The starting design is a 74-residue minibinder against TeaD, a bacterial TRAP-T-associated universal stress protein.

Target: MRRVLVAFDGSEPSKKALEKVIKFSQKNSSIFVLYVIDEGEIKWPSRIDISLIWSGNIDELEKNMLEIHKEYANRILKQAESIAKKNKRKVKTICEIGFPPDKIVEVAERLKCDLIAVGSTSRLAFEFILGSVAQKVVLKSKIPVLVVKQS

Starting design: QALNFDDPNVDVLVLPVKDENGKWVKVNAFLDFDKPPRVLNLDSPTFRAAYEKAKEVLGAEVIDSVPVRFREAN

In silico complex, binder last:
Amino acid sequence: MRRVLVAFDGSEPSKKALEKVIKFSQKNSSIFVLYVIDEGEIKWPSRIDISLIWSGNIDELEKNMLEIHKEYANRILKQAESIAKKNKRKVKTICEIGFPPDKIVEVAERLKCDLIAVGSTSRLAFEFILGSVAQKVVLKSKIPVLVVKQS
Amino acid sequence: QALNFDDPNVDVLVLPVKDENGKWVKVNAFLDFDKPPRVLNLDSPTFRAAYEKAKEVLGAEVIDSVPVRFREAN
């Protein structure tokens, strides 16, 4: 493998996916680490009760939410850099905004990656409402996908 | 349509390859790092194509050092 995109969210499965890519990659390979800010988490849907929000308009609230998510993304991507440094490896970190499965595939194609690595998602309380990012990436990708199990 | 990746010790490499008829299919390569190497069943041209693609992607040293099972994705 020469150009690998790792979908990274700081979860244990995503950390294992990064560690395996580092372990398997040649020294001259490019490792891209992508965090996607889910745009559904920064937009305020009209049906959400905002009684817990005491001031400001919706546009300003969304701007503040985006800045919070960008700070979180920076902390997560620094964890990926720390993992790589511990293994004497450099990675290129990327932050995108959008729908995570679509952005993962889009960025991998744009960067001409030959592998996408994802961790399995943790089960959520409402599994039947939310699909796994890993499952959707596998279904959408024309690039080989490595799915790394959590345990 | 749910993908069955529920074995906690098995990673999956999903490989787009062409089958015997030239149609694009996906082959799942199950990488069982906790088990000793075993003889691979490569009787299918599709699985041979998947094996060569897996070596291209992860390297022959990795693929030949771990038990790999192939299954067409449904």
């Amino acid at each position: 493998m020469r150009r690998v995109l790792v979908a990274f969210d700081g979860s244990e499965p995503s950390k294992k996916a990064l560690e395996k890519v580092i372990k398997f990659s040649q020294k001259n390979s490019s490792i891209f680490v992508l965090y996607v800010i889910d745009e559904g988490e920064i937009k305020w849907p009209s049906r959400i009760d905002i009684s817990l929000i005491w001031s400001g308009n919706i546009d300003e609230l969304e701007k503040n939410m985006l800045e919070i998510h960008k700070e979180y993304a920076n902390r997560i991507l620094k964890q990926a850099e720390s993992i790589a440094k511990k293994n004497k490896r450099k990675v290129k970190t990327i932050c995108e905004i959008g729908f995570p499965p679509d952005k993962i595939v889009e960025v991998a194609e744009r960067l001409k990656c030959d592998l996408i690595a994802v961790g399995s998602t943790s089960r959520l309380a409402f599994e039947f409402i939310l699909g796994s990012v890993a499952q959707k990436v596998v279904l959408k990708s024309k690039i080989p996908v490595l799915v790394v199990k959590q345990s | 349509q749910a993908l069955n990746f529920d074995d906690p010790n098995v990673d999956v490499l999903v490989l787009p390859v062409k089958d015997e008829n030239g149609k694009w299919v996906k082959v799942n390569a199950f990488l069982d790092f906790d088990k000793p190497p075993r003889v691979l069943n490569l009787d299918s041209p599709t699985f041979r194509a998947a094996y060569e693609k897996a070596k291209e992607v992860l390297g022959a040293e990795v693929i030949d050092s771990v038990p790999v099972r192939f299954r067409e994705a449904n």

Every structure and every effect described here comes from computation, and none has been measured.

The binder lays its first strand along the target's strand at V145–K149. Binder V12 and V14 make backbone hydrogen bonds with target V147 and V145, while binder L13, L15 and P16 rest against target L146, P144 and the K142–P144 loop, respectively. At one end of this pairing, binder D11 forms a salt bridge with target K20. At the other, binder K26 hydrogen-bonds to the backbone of target V138, L139 and S141. Binder F33 and V62 meet target F24, binder V57 sits by target M1, L115 and P144, and the binder's N-terminal loop adds contacts through L3 and F5.

Each step changes the incumbent, the best design so far, and is compared with it. Changed positions always belong to the binder.

## Step 1: positions 12, 38 and 71

The changes are V12→L + R38→E + R71→E. V12 pairs with the backbone of target V147, and neither arginine holds a lasting contact with the target.

As far as binding goes, the set is predicted to be strongly detrimental, and the incumbent stays. The variant cannot be placed reliably on the target. Two charge reversals might disturb the binder's fold or overall electrostatics, but their effect cannot be separated here from the leucine's.

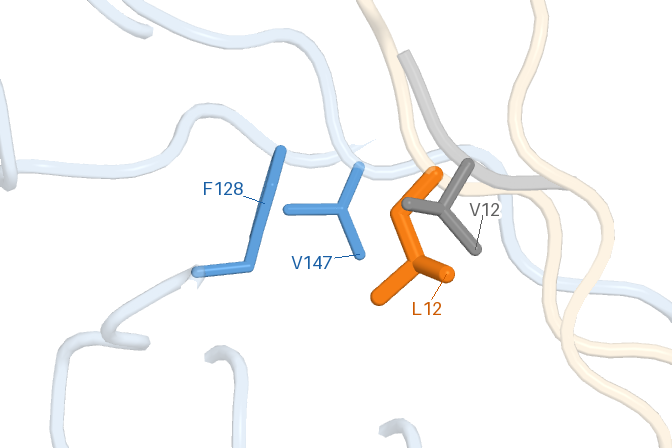
V12→L near target F128 and V147, with the old side chain gray, the new one orange and target residues blue. These views use one predicted model apiece and draw its polar contacts as dashes; some don't hold up in repeat predictions, and the text doesn't count them.

## Step 2: position 11

The change is D11→Q. Besides its salt bridge to target K20, the aspartate touches target V148 and hydrogen-bonds to the backbone of target K149.

Against the incumbent, D11→Q lowers predicted affinity and is dropped. Glutamine keeps the V148 and K149 interactions but loses K20. Binder P8 gains target S151, while binder L3 leaves target V138. The likely cost is the salt bridge, which a neutral amide cannot make.

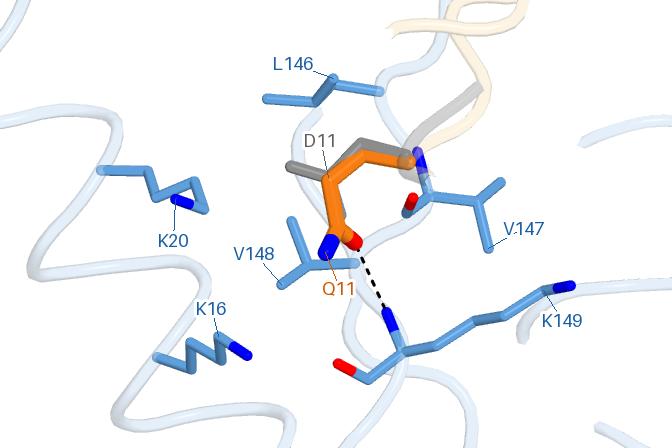
D11→Q with target K16, K20 and L146–K149.

## Step 3: position 31

The change is L31→V, on the second strand, where leucine just grazes target L146.

The sequence containing L31→V is predicted to bind more loosely and is set aside. The shorter valine does not reach the target, and binder D11 loses its close packing against target K20. Leucine may support the neighbouring interface more than its faint contact suggests.

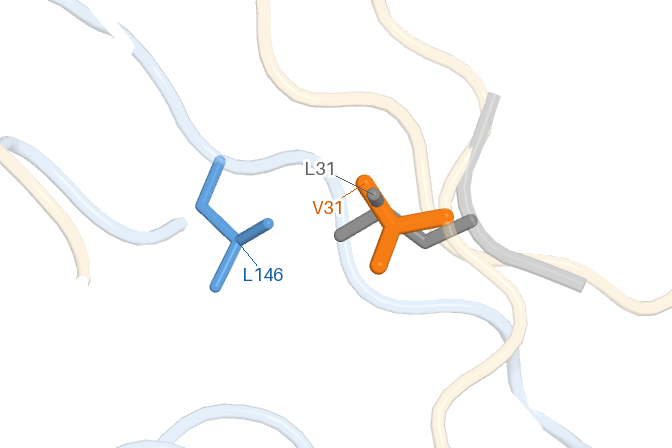
L31→V beside target L146.

## Step 4: position 64

The change is D64→E, in the second helix. The aspartate has no persistent contact with the target.

For modelled binding, D64→E is beneficial, and the variant becomes the incumbent. The glutamate also stays clear of the target, so the contacts do not explain the gain. Glutamate generally suits helices better than aspartate and may steady this one.

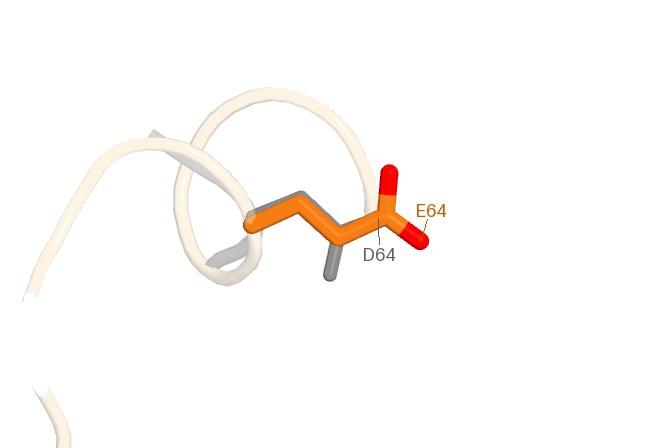
D64→E, with no target residue close enough to be drawn.

## Step 5: position 14

The change is V14→W. This first-strand valine leans on target V138 and pairs with the backbone of target V145.

Relative to the incumbent, V14→W reduces computed affinity and is not kept. Tryptophan retains both interactions and adds packing with target S141 and V145. However, binder L3 loses target V138, binder F5 loses target V147, and binder K26 loses its hydrogen bond to target L139. The large ring seems to gain its contacts by crowding out its neighbours'.

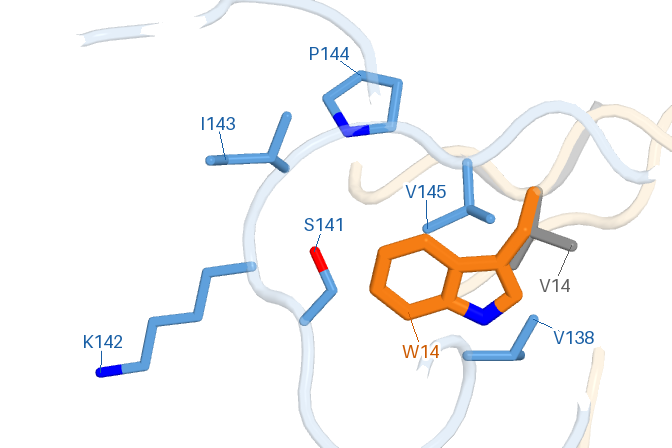
V14→W with target V138 and S141–V145.

## Step 6: position 16

The change is P16→I. In the incumbent, the proline nestles against target I143 and P144.

With P16→I, the binder is expected to hold the target far more loosely, so proline stays. Isoleucine only brushes target S141 and I143, and the binder settles in a different position. Binder L3 and F5 lose target V138 and V147, and binder K26 loses its bond to target S141. Proline's compact ring and restricted backbone probably fit the strand to this target loop.

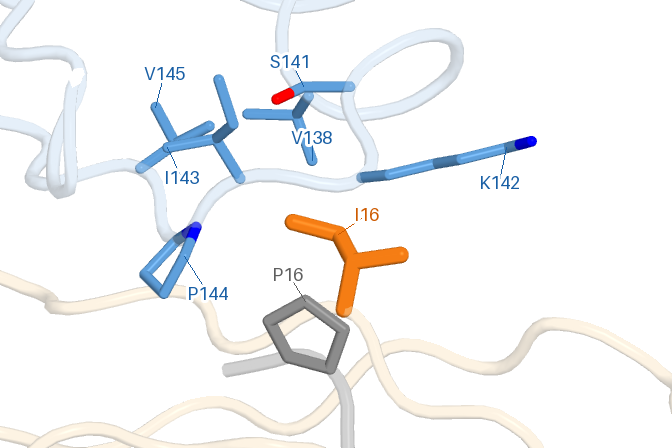
P16→I with target V138 and S141–V145.

## Step 7: positions 3, 5 and 26

The changes are L3→I + F5→R + K26→R. In the incumbent, L3 touches target L130 and V138, and F5 lies against target F128, L130, V147 and K149. K26 bonds to the backbone of target V138, L139 and S141.

In the prediction, this set is highly detrimental to binding, and it is discarded. I3 and R5 come away from the target, R26 merely skims target V138 and L139, and binder P16 loses target I143. Lysine's compact amine may suit the backbone carbonyls at this helix end better than arginine's flat group, though the lost hydrophobic contacts could also be responsible.

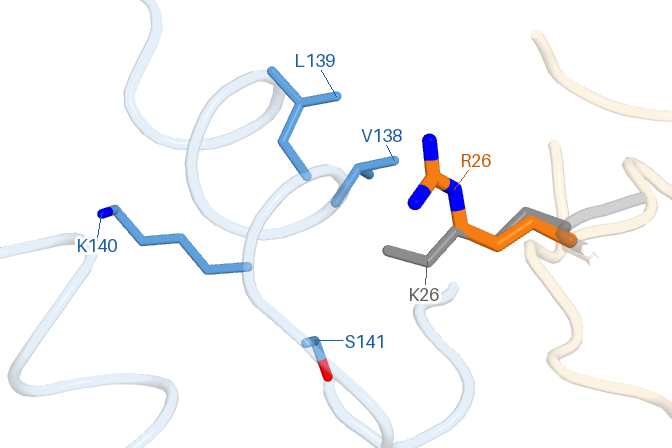
K26→R with target V138, L139, K140 and S141.

## Step 8: position 53

The change is K53→W, in the first helix, where lysine lightly touches target P144.

Compared with the incumbent, K53→W sharply lowers predicted affinity and is rejected. Tryptophan sits more fully against P144, while binder F5 loses target V147. These contacts hardly account for so large a drop. The ring may be too bulky, or the positive charge may be useful near target D114.

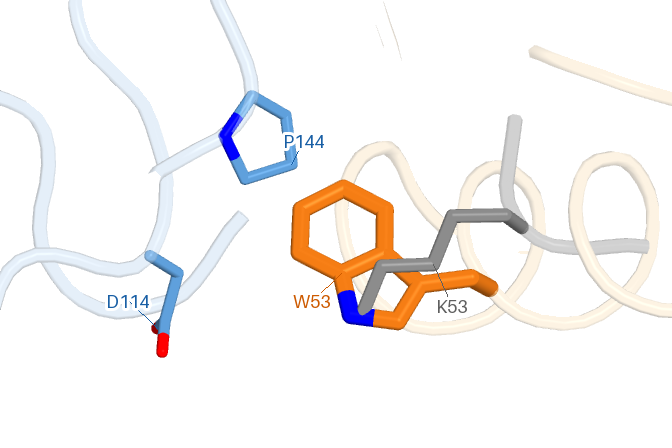
K53→W near target D114 and P144.

## Step 9: positions 11, 16 and 62

The changes are D11→Q + P16→F + V62→D. D11 holds target K20, V148 and K149, P16 meets target I143 and P144, and V62 touches target F24.

The sequence with these changes is modelled as binding much more weakly, and the incumbent stands. No dependable arrangement of the complex emerges. D11→Q and another replacement of P16 have each been unfavorable alone, and V62→D puts a charge at a hydrophobic contact, so all three could contribute.

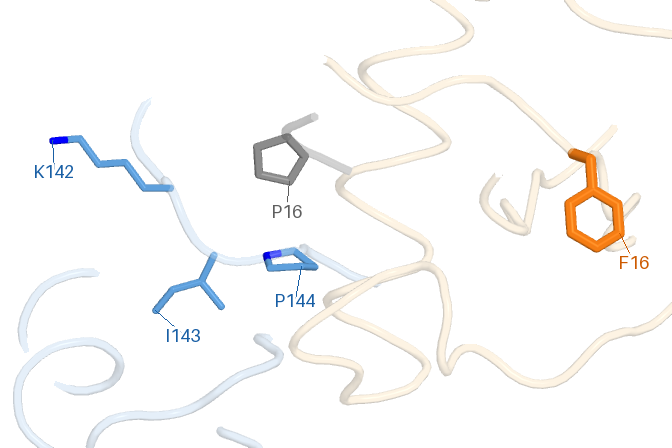
P16→F with target K142, I143 and P144, the variant laid onto the earlier design's pose.

## Step 10: positions 11, 13 and 56

The changes are D11→E + L13→Y + E56→F. D11 bridges to target K20, L13 rests on target L146, and E56 has a glancing contact with target M1.

For predicted binding, the trio is severely detrimental and goes no further. Again the binder's placement is too uncertain to read contacts from. Tyrosine may not fit beside the paired strands, or the longer glutamate may misplace the charge, but none of the three changes is isolated.

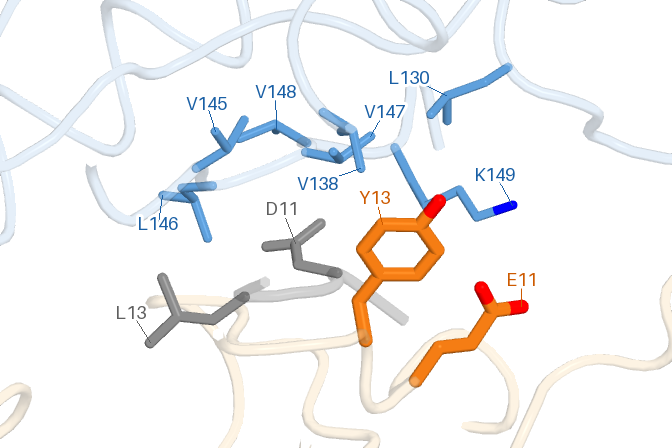
D11→E + L13→Y with target L130, V138 and V145–K149, the variant laid onto the earlier design's pose.

## Step 11: positions 12, 41 and 67

The changes are V12→L + N41→G + P67→S. V12 meets target V147 through its backbone. N41, in a loop, and P67, in the fourth strand, do not regularly touch the target.

Over the incumbent, this set raises predicted affinity, and all three changes join D64→E. Leucine keeps the backbone pairing and adds side-chain contact with V147, while binder F5 leaves that residue and binder L3 leaves target V138. G41 and S67 make no lasting contact. Leucine's longer reach is a plausible source of the gain, although the other two may act through the fold. Its presence here also points suspicion in step 1 toward the charge reversals.

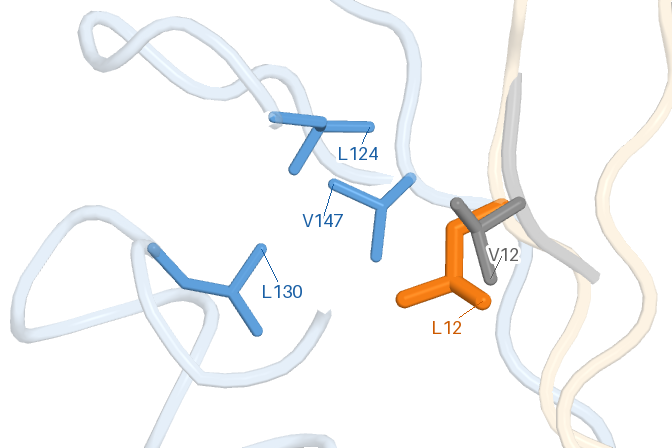
V12→L with target L124, L130 and V147.

## Step 12: positions 5, 33 and 53

The changes are F5→H + F33→L + K53→R. F5 now only grazes target R123 and K149, F33 lies against target F24, and K53 brushes target P144.

The resulting sequence is expected to bind about as tightly as the incumbent, which stays. H5 skims target A125, and R53 still brushes P144. L33 keeps F24 and adds packing and a backbone hydrogen bond with target Q150, while binder D11 loses packing with target K20. Gains and losses may cancel. Unlike tryptophan, arginine leaves position 53 flexible and positive, which may explain the tolerance.

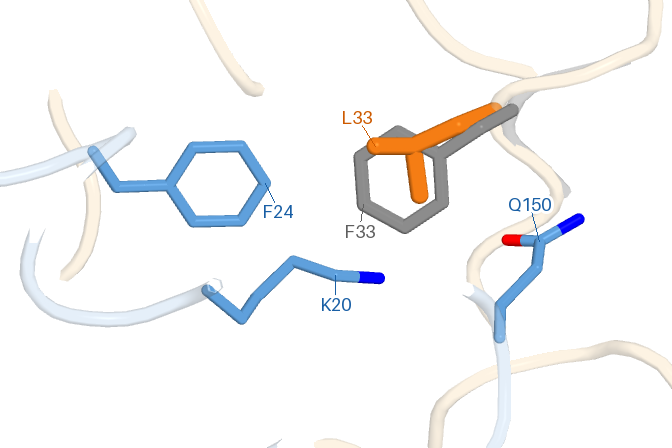
F33→L with target K20, F24 and Q150.

## Step 13: position 65

The change is S65→G, in the second helix, where serine makes no sustained contact with the target.

As far as computed binding goes, S65→G is neutral, and it is not adopted. Glycine makes no contact either, so the interface apparently has little need of this side chain.

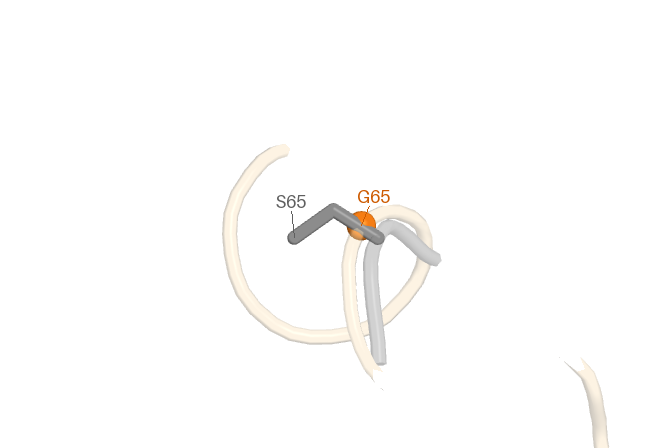
S65→G, with no target residue close enough to be drawn.

## Step 14: positions 12, 28 and 56

The changes are L12→M + N28→E + E56→A. L12 touches and pairs with target V147, N28 is off the interface, and E56 grazes target M1.

Together they keep predicted affinity near the incumbent's, and none is carried forward. Methionine retains both V147 interactions and extends to target F128 and L130. E28 stays off the target, and A56 still grazes M1. Position 12 seems to accept another long hydrophobic side chain, though the extra contacts bring no net gain in this set.

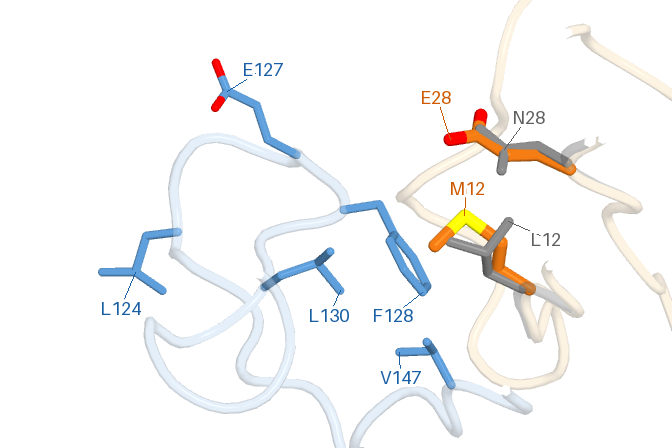
L12→M + N28→E with target L124, E127, F128, L130 and V147.

## Step 15: positions 28, 57 and 62

The changes are N28→Q + V57→T + V62→L. N28 has no regular target partner. V57 makes a backbone hydrogen bond with target M1 and lies against target L115 and P144, while V62 touches target F24.

This sequence is modelled as binding with essentially unchanged tightness, so the incumbent remains. The binder moves somewhat on the target, yet T57 and L62 keep their predecessors' contacts and Q28 makes none. Threonine probably serves because its branched shape resembles valine's.

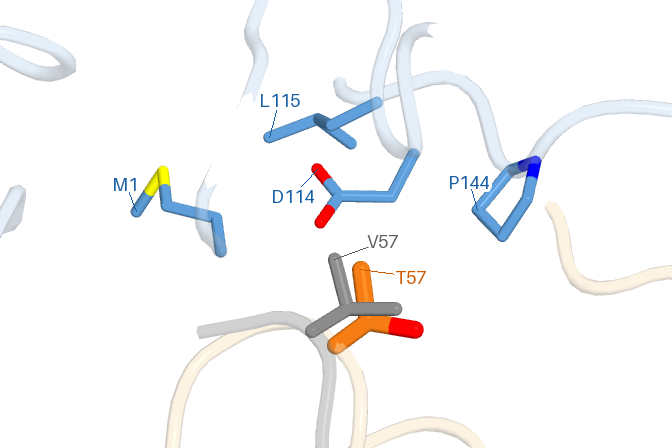
V57→T with target M1, D114, L115 and P144.

## Step 16: positions 10, 57 and 62

The changes are V10→Y + V57→M + V62→L. V10 lightly touches target K149, V57 engages target M1, L115 and P144, and V62 meets target F24.

The predicted effect on binding is detrimental, and the set is dropped. Y10 reaches target F128, L62 keeps F24, and M57 keeps M1 and P144 but loses L115. Binder L58 gains target M1, while binder P16 loses target K142. Since V62→L is tolerated in step 15, the tyrosine or the longer, unbranched methionine is the likelier cause.

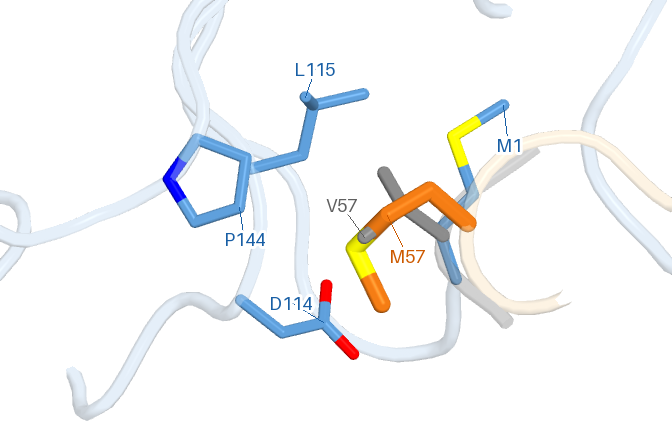
V57→M with target M1, D114, L115 and P144.

## Step 17: position 47

The change is F47→L, in the first helix, where phenylalanine has no consistent contact with the target.

F47→L leaves expected affinity at about the incumbent's level and is not taken up. Leucine also stays off the target, though binder F33 gains a contact with target K20. The smaller hydrophobe appears adequate here.

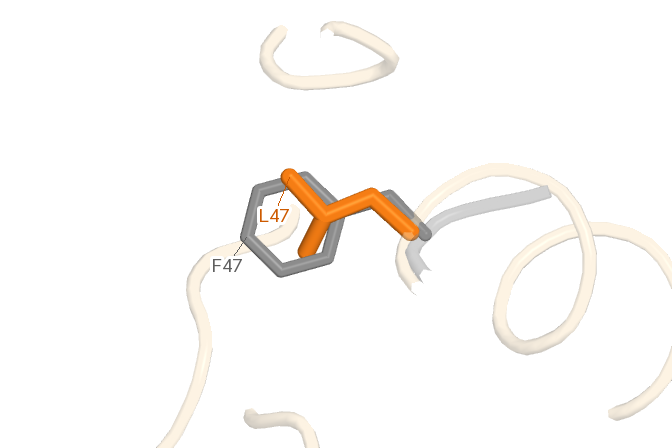
F47→L, with no target residue close enough to be drawn.

## What this target wants

The best design is the one from step 11, carrying V12→L + N41→G + D64→E + P67→S. It is predicted to bind better than the start, with a confidently modelled interface.

Final design: QALNFDDPNVDLLVLPVKDENGKWVKVNAFLDFDKPPRVLGLDSPTFRAAYEKAKEVLGAEVIESVSVRFREAN

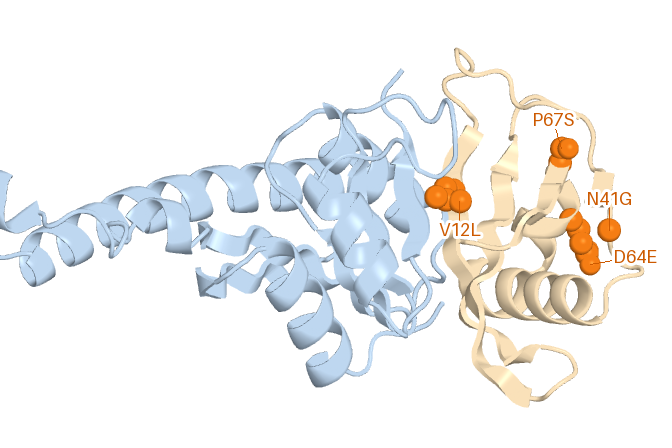
The whole final complex, with the target pale blue, the binder pale orange and the side chains that differ from the start as orange spheres.

The predictions favor a binder strand at positions 11–16 that pairs with target V145 and V147. Along it they favor aspartate at 11 for target K20, a long hydrophobe such as leucine at 12 for target V147, compact valine at 14 for target V138, and proline at 16 for the target's K142–P144 loop. Leucines 13 and 15 cover target L146 and P144, though neither is tested alone.

Around that strand, the favored design has lysine at 26 for the target's backbone carbonyls, leucine at 31, a flexible positive residue at 53, a small branched residue at 57, and hydrophobes at 33 and 62 for target F24. The evidence for 26, 33, 57 and 62 comes only from combined changes. Positions away from the target can matter too, as glutamate at 64 indicates.

The predictions argue against removing the charge at 11, replacing the proline at 16, shortening the side chain at 31, or putting tryptophan at 14 or 53. Extra contact from a larger side chain does not by itself improve predicted binding, especially when existing contacts are lost in exchange.